Q: The target is a type II toxin-antitoxin system RelE/ParE family toxin from Parabacteroides johnsonii.

Target sequence: MVEVNSIRWKDGALDDLTTIAQWYSNDDRPQVAEKIVAEILHSIDLLMTNPCMGRVDILLSDDTMRYRSFVAHPYYKIIYYTDDTNHVVHIMAIWDCRRDIASMKDLLSR

Starting minibinder: MSEIERIVSRFPEKYREYGRFLYEKLKEQFSEEEAVEAIDLLRQMFERKSSKEVGYYMAILAVLLRREDREAVRSLVRKMRELLAQ

Predicted structure:
Amino acid sequence: MVEVNSIRWKDGALDDLTTIAQWYSNDDRPQVAEKIVAEILHSIDLLMTNPCMGRVDILLSDDTMRYRSFVAHPYYKIIYYTDDTNHVVHIMAIWDCRRDIASMKDLLSR
Amino acid sequence: MSEIERIVSRFPEKYREYGRFLYEKLKEQFSEEEAVEAIDLLRQMFERKSSKEVGYYMAILAVLLRREDREAVRSLVRKMRELLAQ
């Protein structure tokens, strides 16, 4: 797939984004989390013109689902799936690279 | 005062200007009714959750609105409704 028409968010991926924003939030400056959120979303935007930029993640993928991933921020990996039929990229998870792989597999089954 | 000002006046003081900003951005992309609903959901969240927690929903909403990603905004609003329905 050369280009996509849209990015769709699984509910779990939105949960991941809110968790990340929570880590960066500050009671005195509620806007502080905007920077990290914007950086992650900018990296996700790159998928609109390069949906195959992430490598196929062999540890997460099987015969039925081919997940791709790439590092969007030093600590965060975007897990996604390309829907070539509908020209959609589905954001499945935003994973903290400091967590173990077994937890990541559980995250994808949400 | 307007309905939106009544809603925003119930935010903690340091969140009121941010709430007005979000309302104006919502109005650019959604109906008045949808914009007011989203801000009222934030008000309801302030009544049940820490201000820090509501603050990160506001930050995500601000970024999504700046990107004009209407589908993502609707998804976040749906999540806020679901959170309040628990």

A: All structures and binding outcomes here are predictions, with no laboratory measurement behind them.

Q: The first step is I60→T, in the binder's helix 4. What happens?

A: Predicted affinity is lower than for the starting design, which remains the template, the best design so far. I60 rests against target L17, T18 and A21, while the threonine variant cannot be placed reliably on the target. Threonine is smaller and carries a hydroxyl, so it probably suits this largely nonpolar patch poorly.

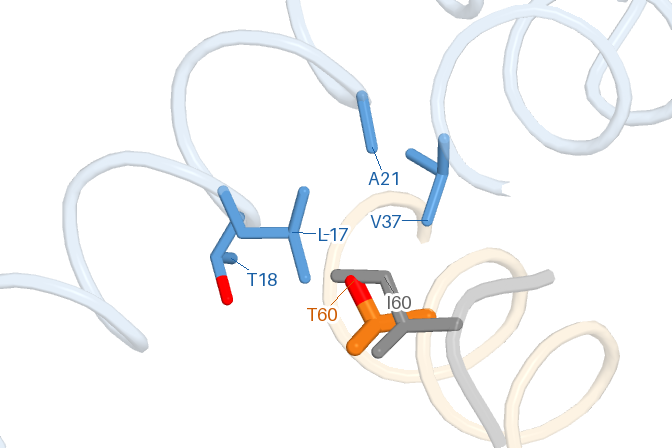
I60→T beside target L17, T18, A21 and V37, with the old side chain gray, the new one orange and target residues blue. Throughout, dashed lines are the polar contacts of just the one model drawn; the description keeps to bonds found in a majority of the models.

Q: What about its neighbour, with A59→F?

A: That lowers predicted affinity, so alanine stays. Its methyl group fits against target A33 and E34. The variant's binding geometry is uncertain, but a phenyl ring likely needs more room than this close approach allows.

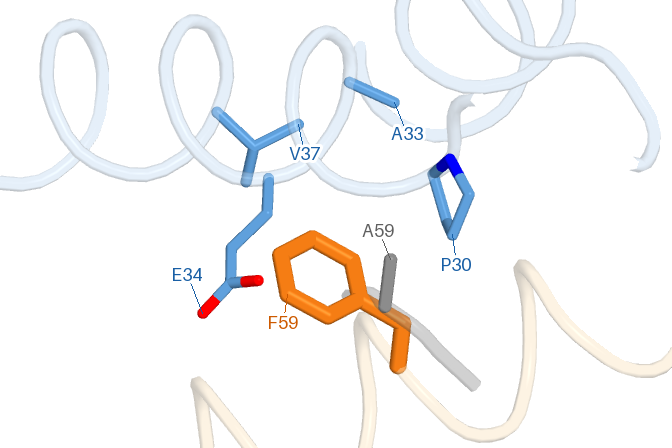
A59→F with target P30, A33, E34 and V37.

Q: How does Y57→D fare in the same helix?

A: It has lower predicted affinity and is dropped. Y57 lies against target T18, and no dependable complex emerges with aspartate. The substitution trades a broad ring for a short, negatively charged group, which may both lose packing and sit badly near an acidic target face.

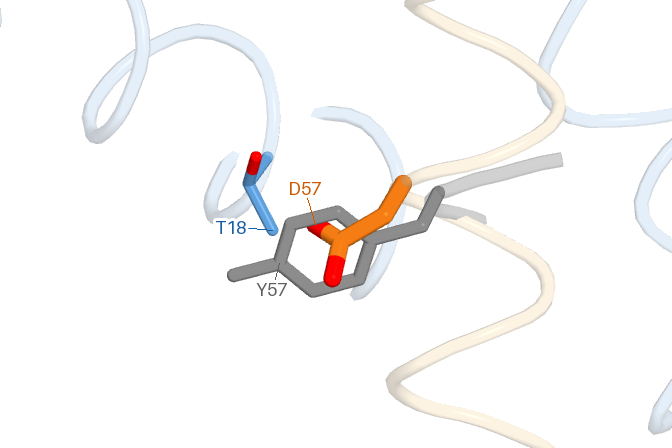
Y57→D next to target T18.

Q: And R66→H, further along helix 4?

A: Predicted affinity falls, and the template keeps R66. Arginine forms a salt bridge with target E34, which a shorter, mostly neutral histidine would struggle to reproduce. The variant's contacts are unresolved, though, so the cost could come from introducing histidine as well as from removing arginine.

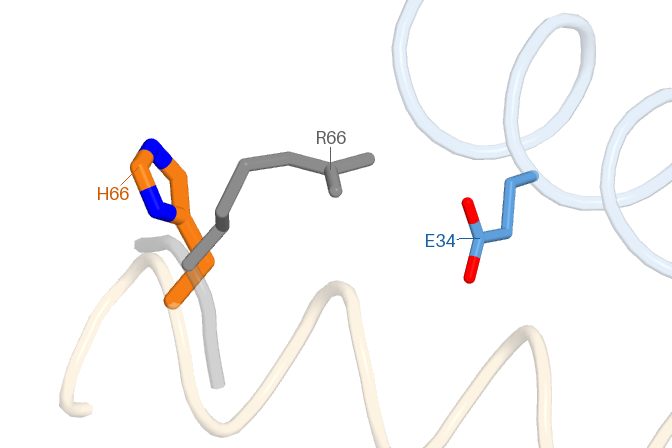
R66→H next to target E34.

Q: What does A59→W do?

A: It gives lower predicted affinity and is set aside. Tryptophan is bulkier still than phenylalanine, and it too leaves the binder without a clear placement. Both results suggest that the space alanine occupies against target A33 and E34 cannot hold an aromatic ring.

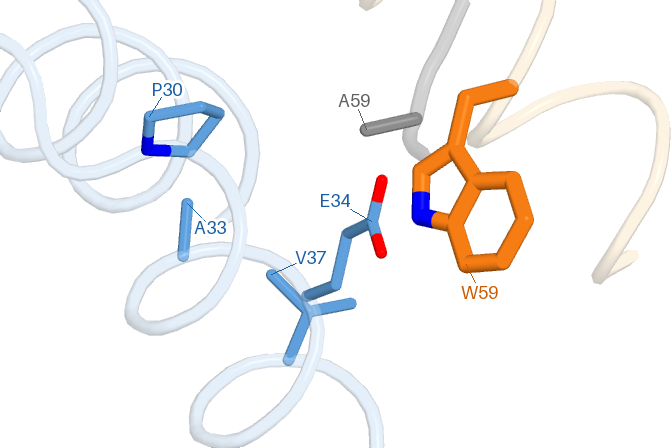
A59→W among target P30, A33, E34 and V37.

Q: What comes of I60→V?

A: Predicted affinity is about the same, and the template retains isoleucine. Valine still meets target L17 and T18 but no longer reaches A21. Elsewhere, binder K52 loses contact with target S25, and binder A59 with target A33. Valine resembles threonine in size and shape, so their different outcomes suggest that nonpolar character matters more here than isoleucine's extra carbon.

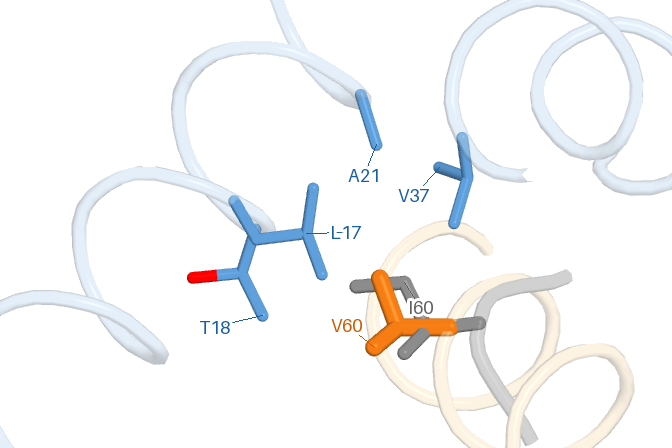
I60→V with target L17, T18, A21 and V37.

Q: Over in the binder's helix 2, what is the effect of Y18→N?

A: The result is lower predicted affinity, so tyrosine is kept. Y18 does two jobs, covering target P30 and Q31 and hydrogen bonding to target E34. The variant has no trustworthy bound arrangement. Asparagine can form hydrogen bonds, but is probably too short to fill both roles.

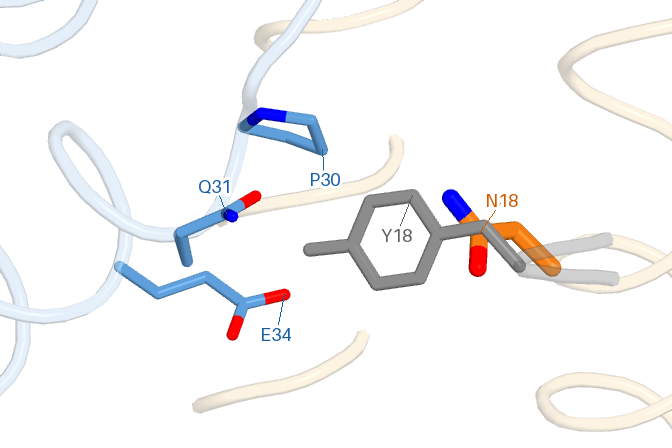
Y18→N near target P30, Q31 and E34.

Q: Back in helix 4, how does I60→Y compare?

A: Its predicted affinity is lower than the template's, and I60 stays. Where isoleucine fits against target L17, T18 and A21, tyrosine yields no well-defined complex, plausibly because its ring crowds the site. Taken with threonine and valine, this points to a need for a medium-sized, nonpolar side chain.

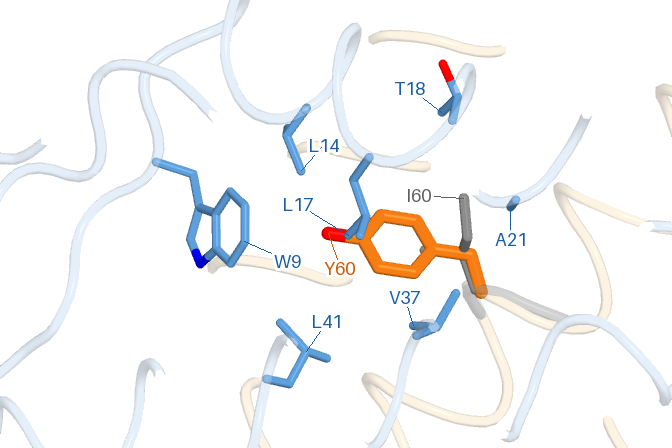
I60→Y laid onto the earlier design's pose, with target W9, L14, L17, T18, A21, V37 and L41.

Q: What follows from K14→E, in the binder's helix 2?

A: Predicted affinity goes down, leaving the template unchanged. K14 makes a salt bridge with D28 in a target loop that also carries D27. How the variant would dock is unclear, but glutamate presumably turns attraction to that acidic loop into repulsion.

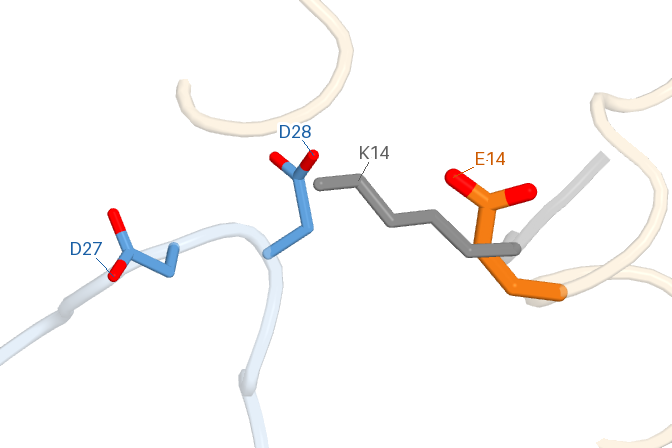
K14→E beside target D27 and D28.

Q: And Y56→H, in helix 4?

A: Predicted affinity is higher, and this variant becomes the template. Histidine touches the same target residues as tyrosine did: T18, A21 and Q22. Elsewhere, binder Y15 gains a hydrogen bond to the backbone of target D27. The smaller ring may let the binder settle differently, although the contacts at position 56 do not themselves explain the gain.

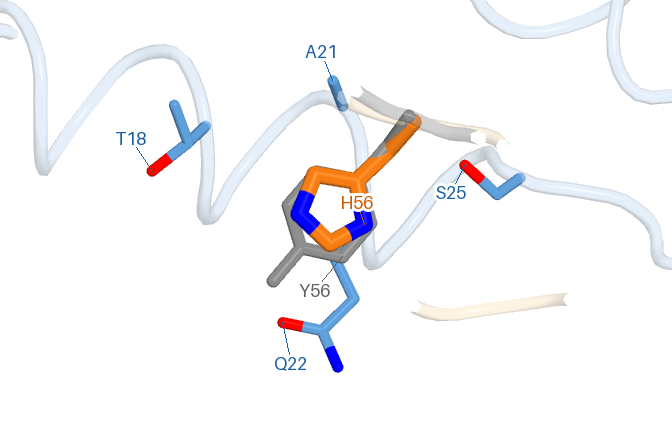
Y56→H with target T18, A21, Q22 and S25.

Q: With H56 in place, what does the adjacent G55→A do?

A: It makes predicted affinity far lower, so glycine remains. G55 only grazes target P30, yet with alanine the complex is no longer reliably modelled. There may be no room for even a methyl group, or the binder's own packing may depend on glycine. A residue can matter greatly while making little contact.

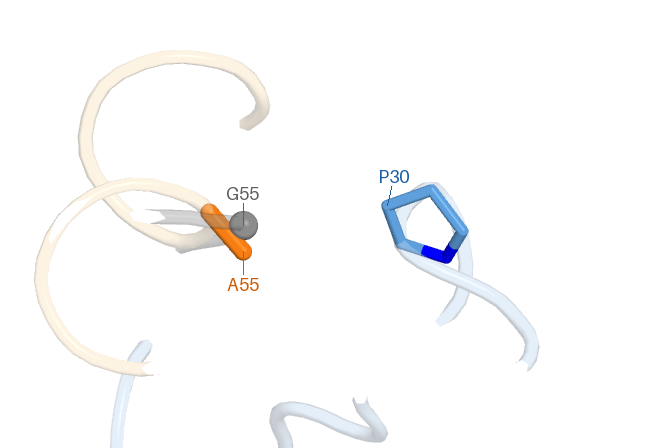
G55→A next to target P30.

Q: How about R67→E, at the other end of that helix?

A: Predicted affinity drops sharply, and the substitution is discarded. R67 leans on target L41 and forms a salt bridge with target D45. The variant's placement is uncertain, but glutamate likely offers less packing to the leucine while repelling the aspartate.

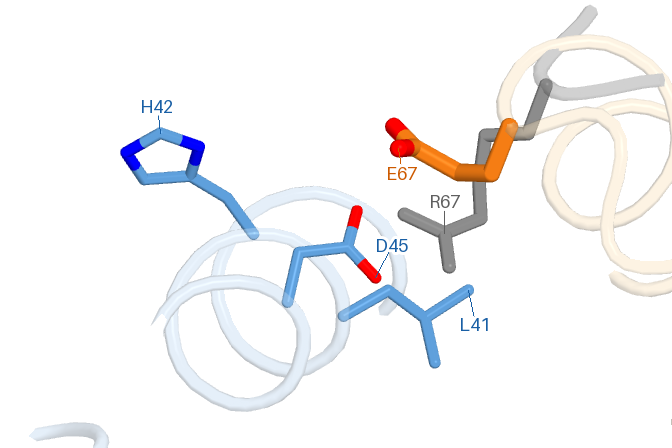
R67→E near target L41, H42 and D45.

Q: What happens with K79→V, in the binder's helix 5?

A: This step brings much lower predicted affinity, so lysine stays. In the template, K79 contacts target L14 and pairs its charge with target D15. No convincing bound structure appears for valine. Being short and uncharged, it cannot form that salt bridge, and its branching close to the backbone may also weaken the helix.

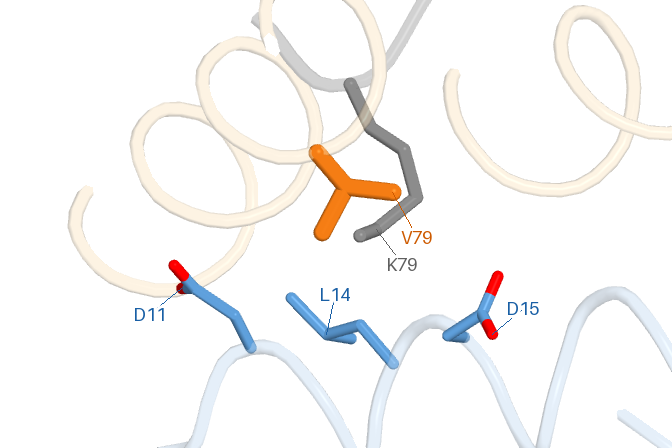
K79→V with target D11, L14 and D15.

Q: And A72→L, in the same helix?

A: Predicted affinity is far higher, and L72 joins H56 in the template. Alanine has no consistent contact with the target, whereas leucine reaches W9 on a target strand. Covering part of that large aromatic surface is the likely source of the gain. Other contacts shift too: binder K79 now meets target T18, binder Y15 loses its hydrogen bond to the backbone of target D27, and binder K52 parts from target S25.

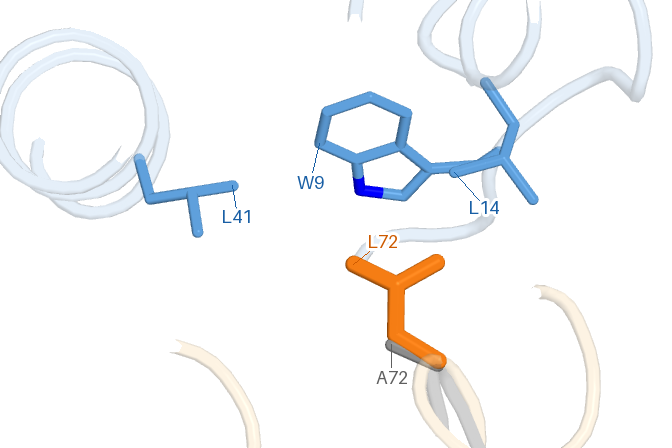
A72→L beside target W9, L14 and L41.

Q: What does R66→A, in helix 4, do to this template?

A: It leaves predicted affinity essentially unchanged, and R66 is retained. The salt bridge with target E34 disappears, and alanine makes no lasting contact in its place, so the bridge looks dispensable here. The earlier histidine result may reflect a problem with histidine itself, or a greater reliance on the bridge before H56 and L72 are present. These steps cannot separate the two.

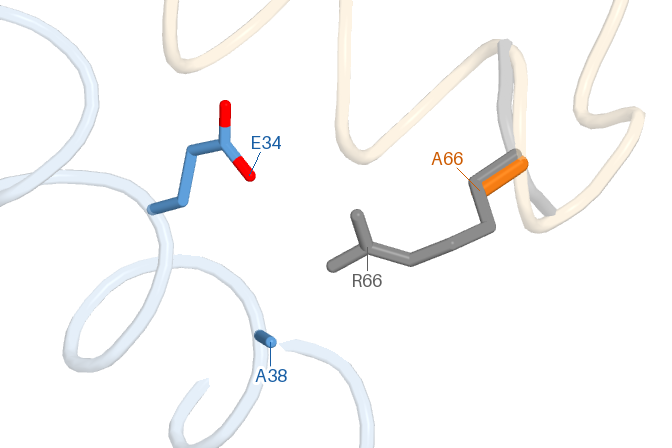
R66→A near target E34 and A38.

Q: How does L76→I, in helix 5, turn out?

A: Predicted affinity holds roughly level, so the template keeps leucine. Both side chains just brush target L14 and T18, while binder K79 shifts its packing from target T18 to L14. This light contact seems to tolerate either shape of nonpolar side chain.

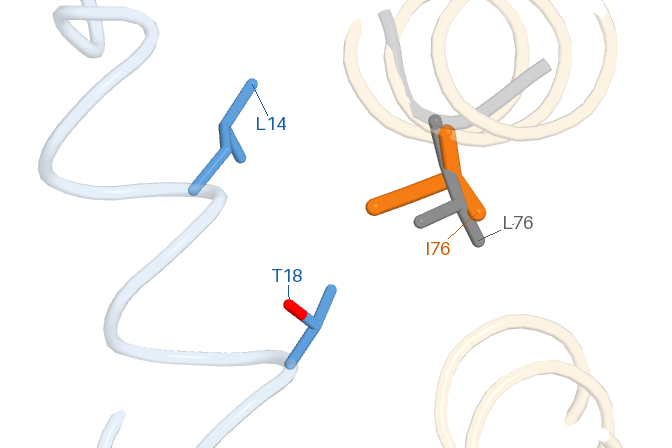
L76→I with target L14 and T18.

Q: Which design is best overall?

A: It is Y56→H/A72→L, with far higher predicted affinity than the starting design and a confidently modelled interface.

Final sequence: MSEIERIVSRFPEKYREYGRFLYEKLKEQFSEEEAVEAIDLLRQMFERKSSKEVGHYMAILAVLLRREDRELVRSLVRKMRELLAQ

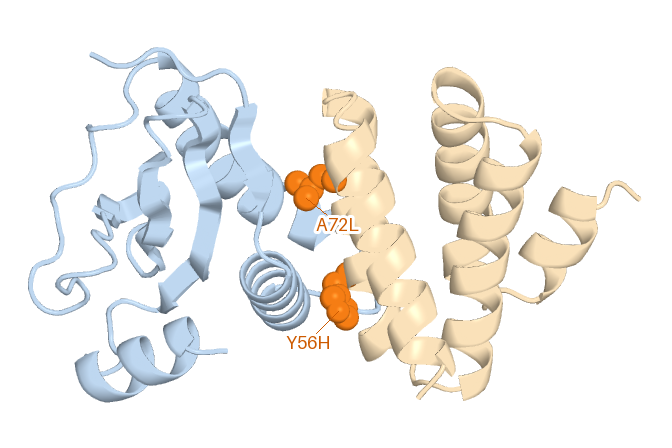
The whole final complex, with the target pale blue, the binder pale orange and the side chains changed by Y56→H/A72→L as orange spheres.

Q: What does this target want from a binder?

A: The predictions favor a closely fitting, largely nonpolar centre on binder helix 4. That means isoleucine or valine at 60 against target L17 and T18, glycine at 55, a small alanine at 59, and Y57 over target T18. Histidine is preferred to tyrosine at 56. Binder A62 and V63 also contact this face, though no substitution tests them. On helix 5, leucine at 72 extends the packing to target W9, while position 76 accepts leucine or isoleucine. On helix 2, Y18 supplies both a ring and a hydrogen bond.

Around that centre, the predictions favor long, positive side chains facing the target's acids: binder K14, R67 and K79 pair with target D28, D45 and D15, respectively. Binder R78 pairs with target D11 but is untested, and binder R66 can give way to alanine in the final design. They disfavor acidic residues at binder positions 14, 57 and 67, added bulk at 55, aromatic rings at 59, threonine or tyrosine at 60, asparagine at 18, histidine at 66 and valine at 79.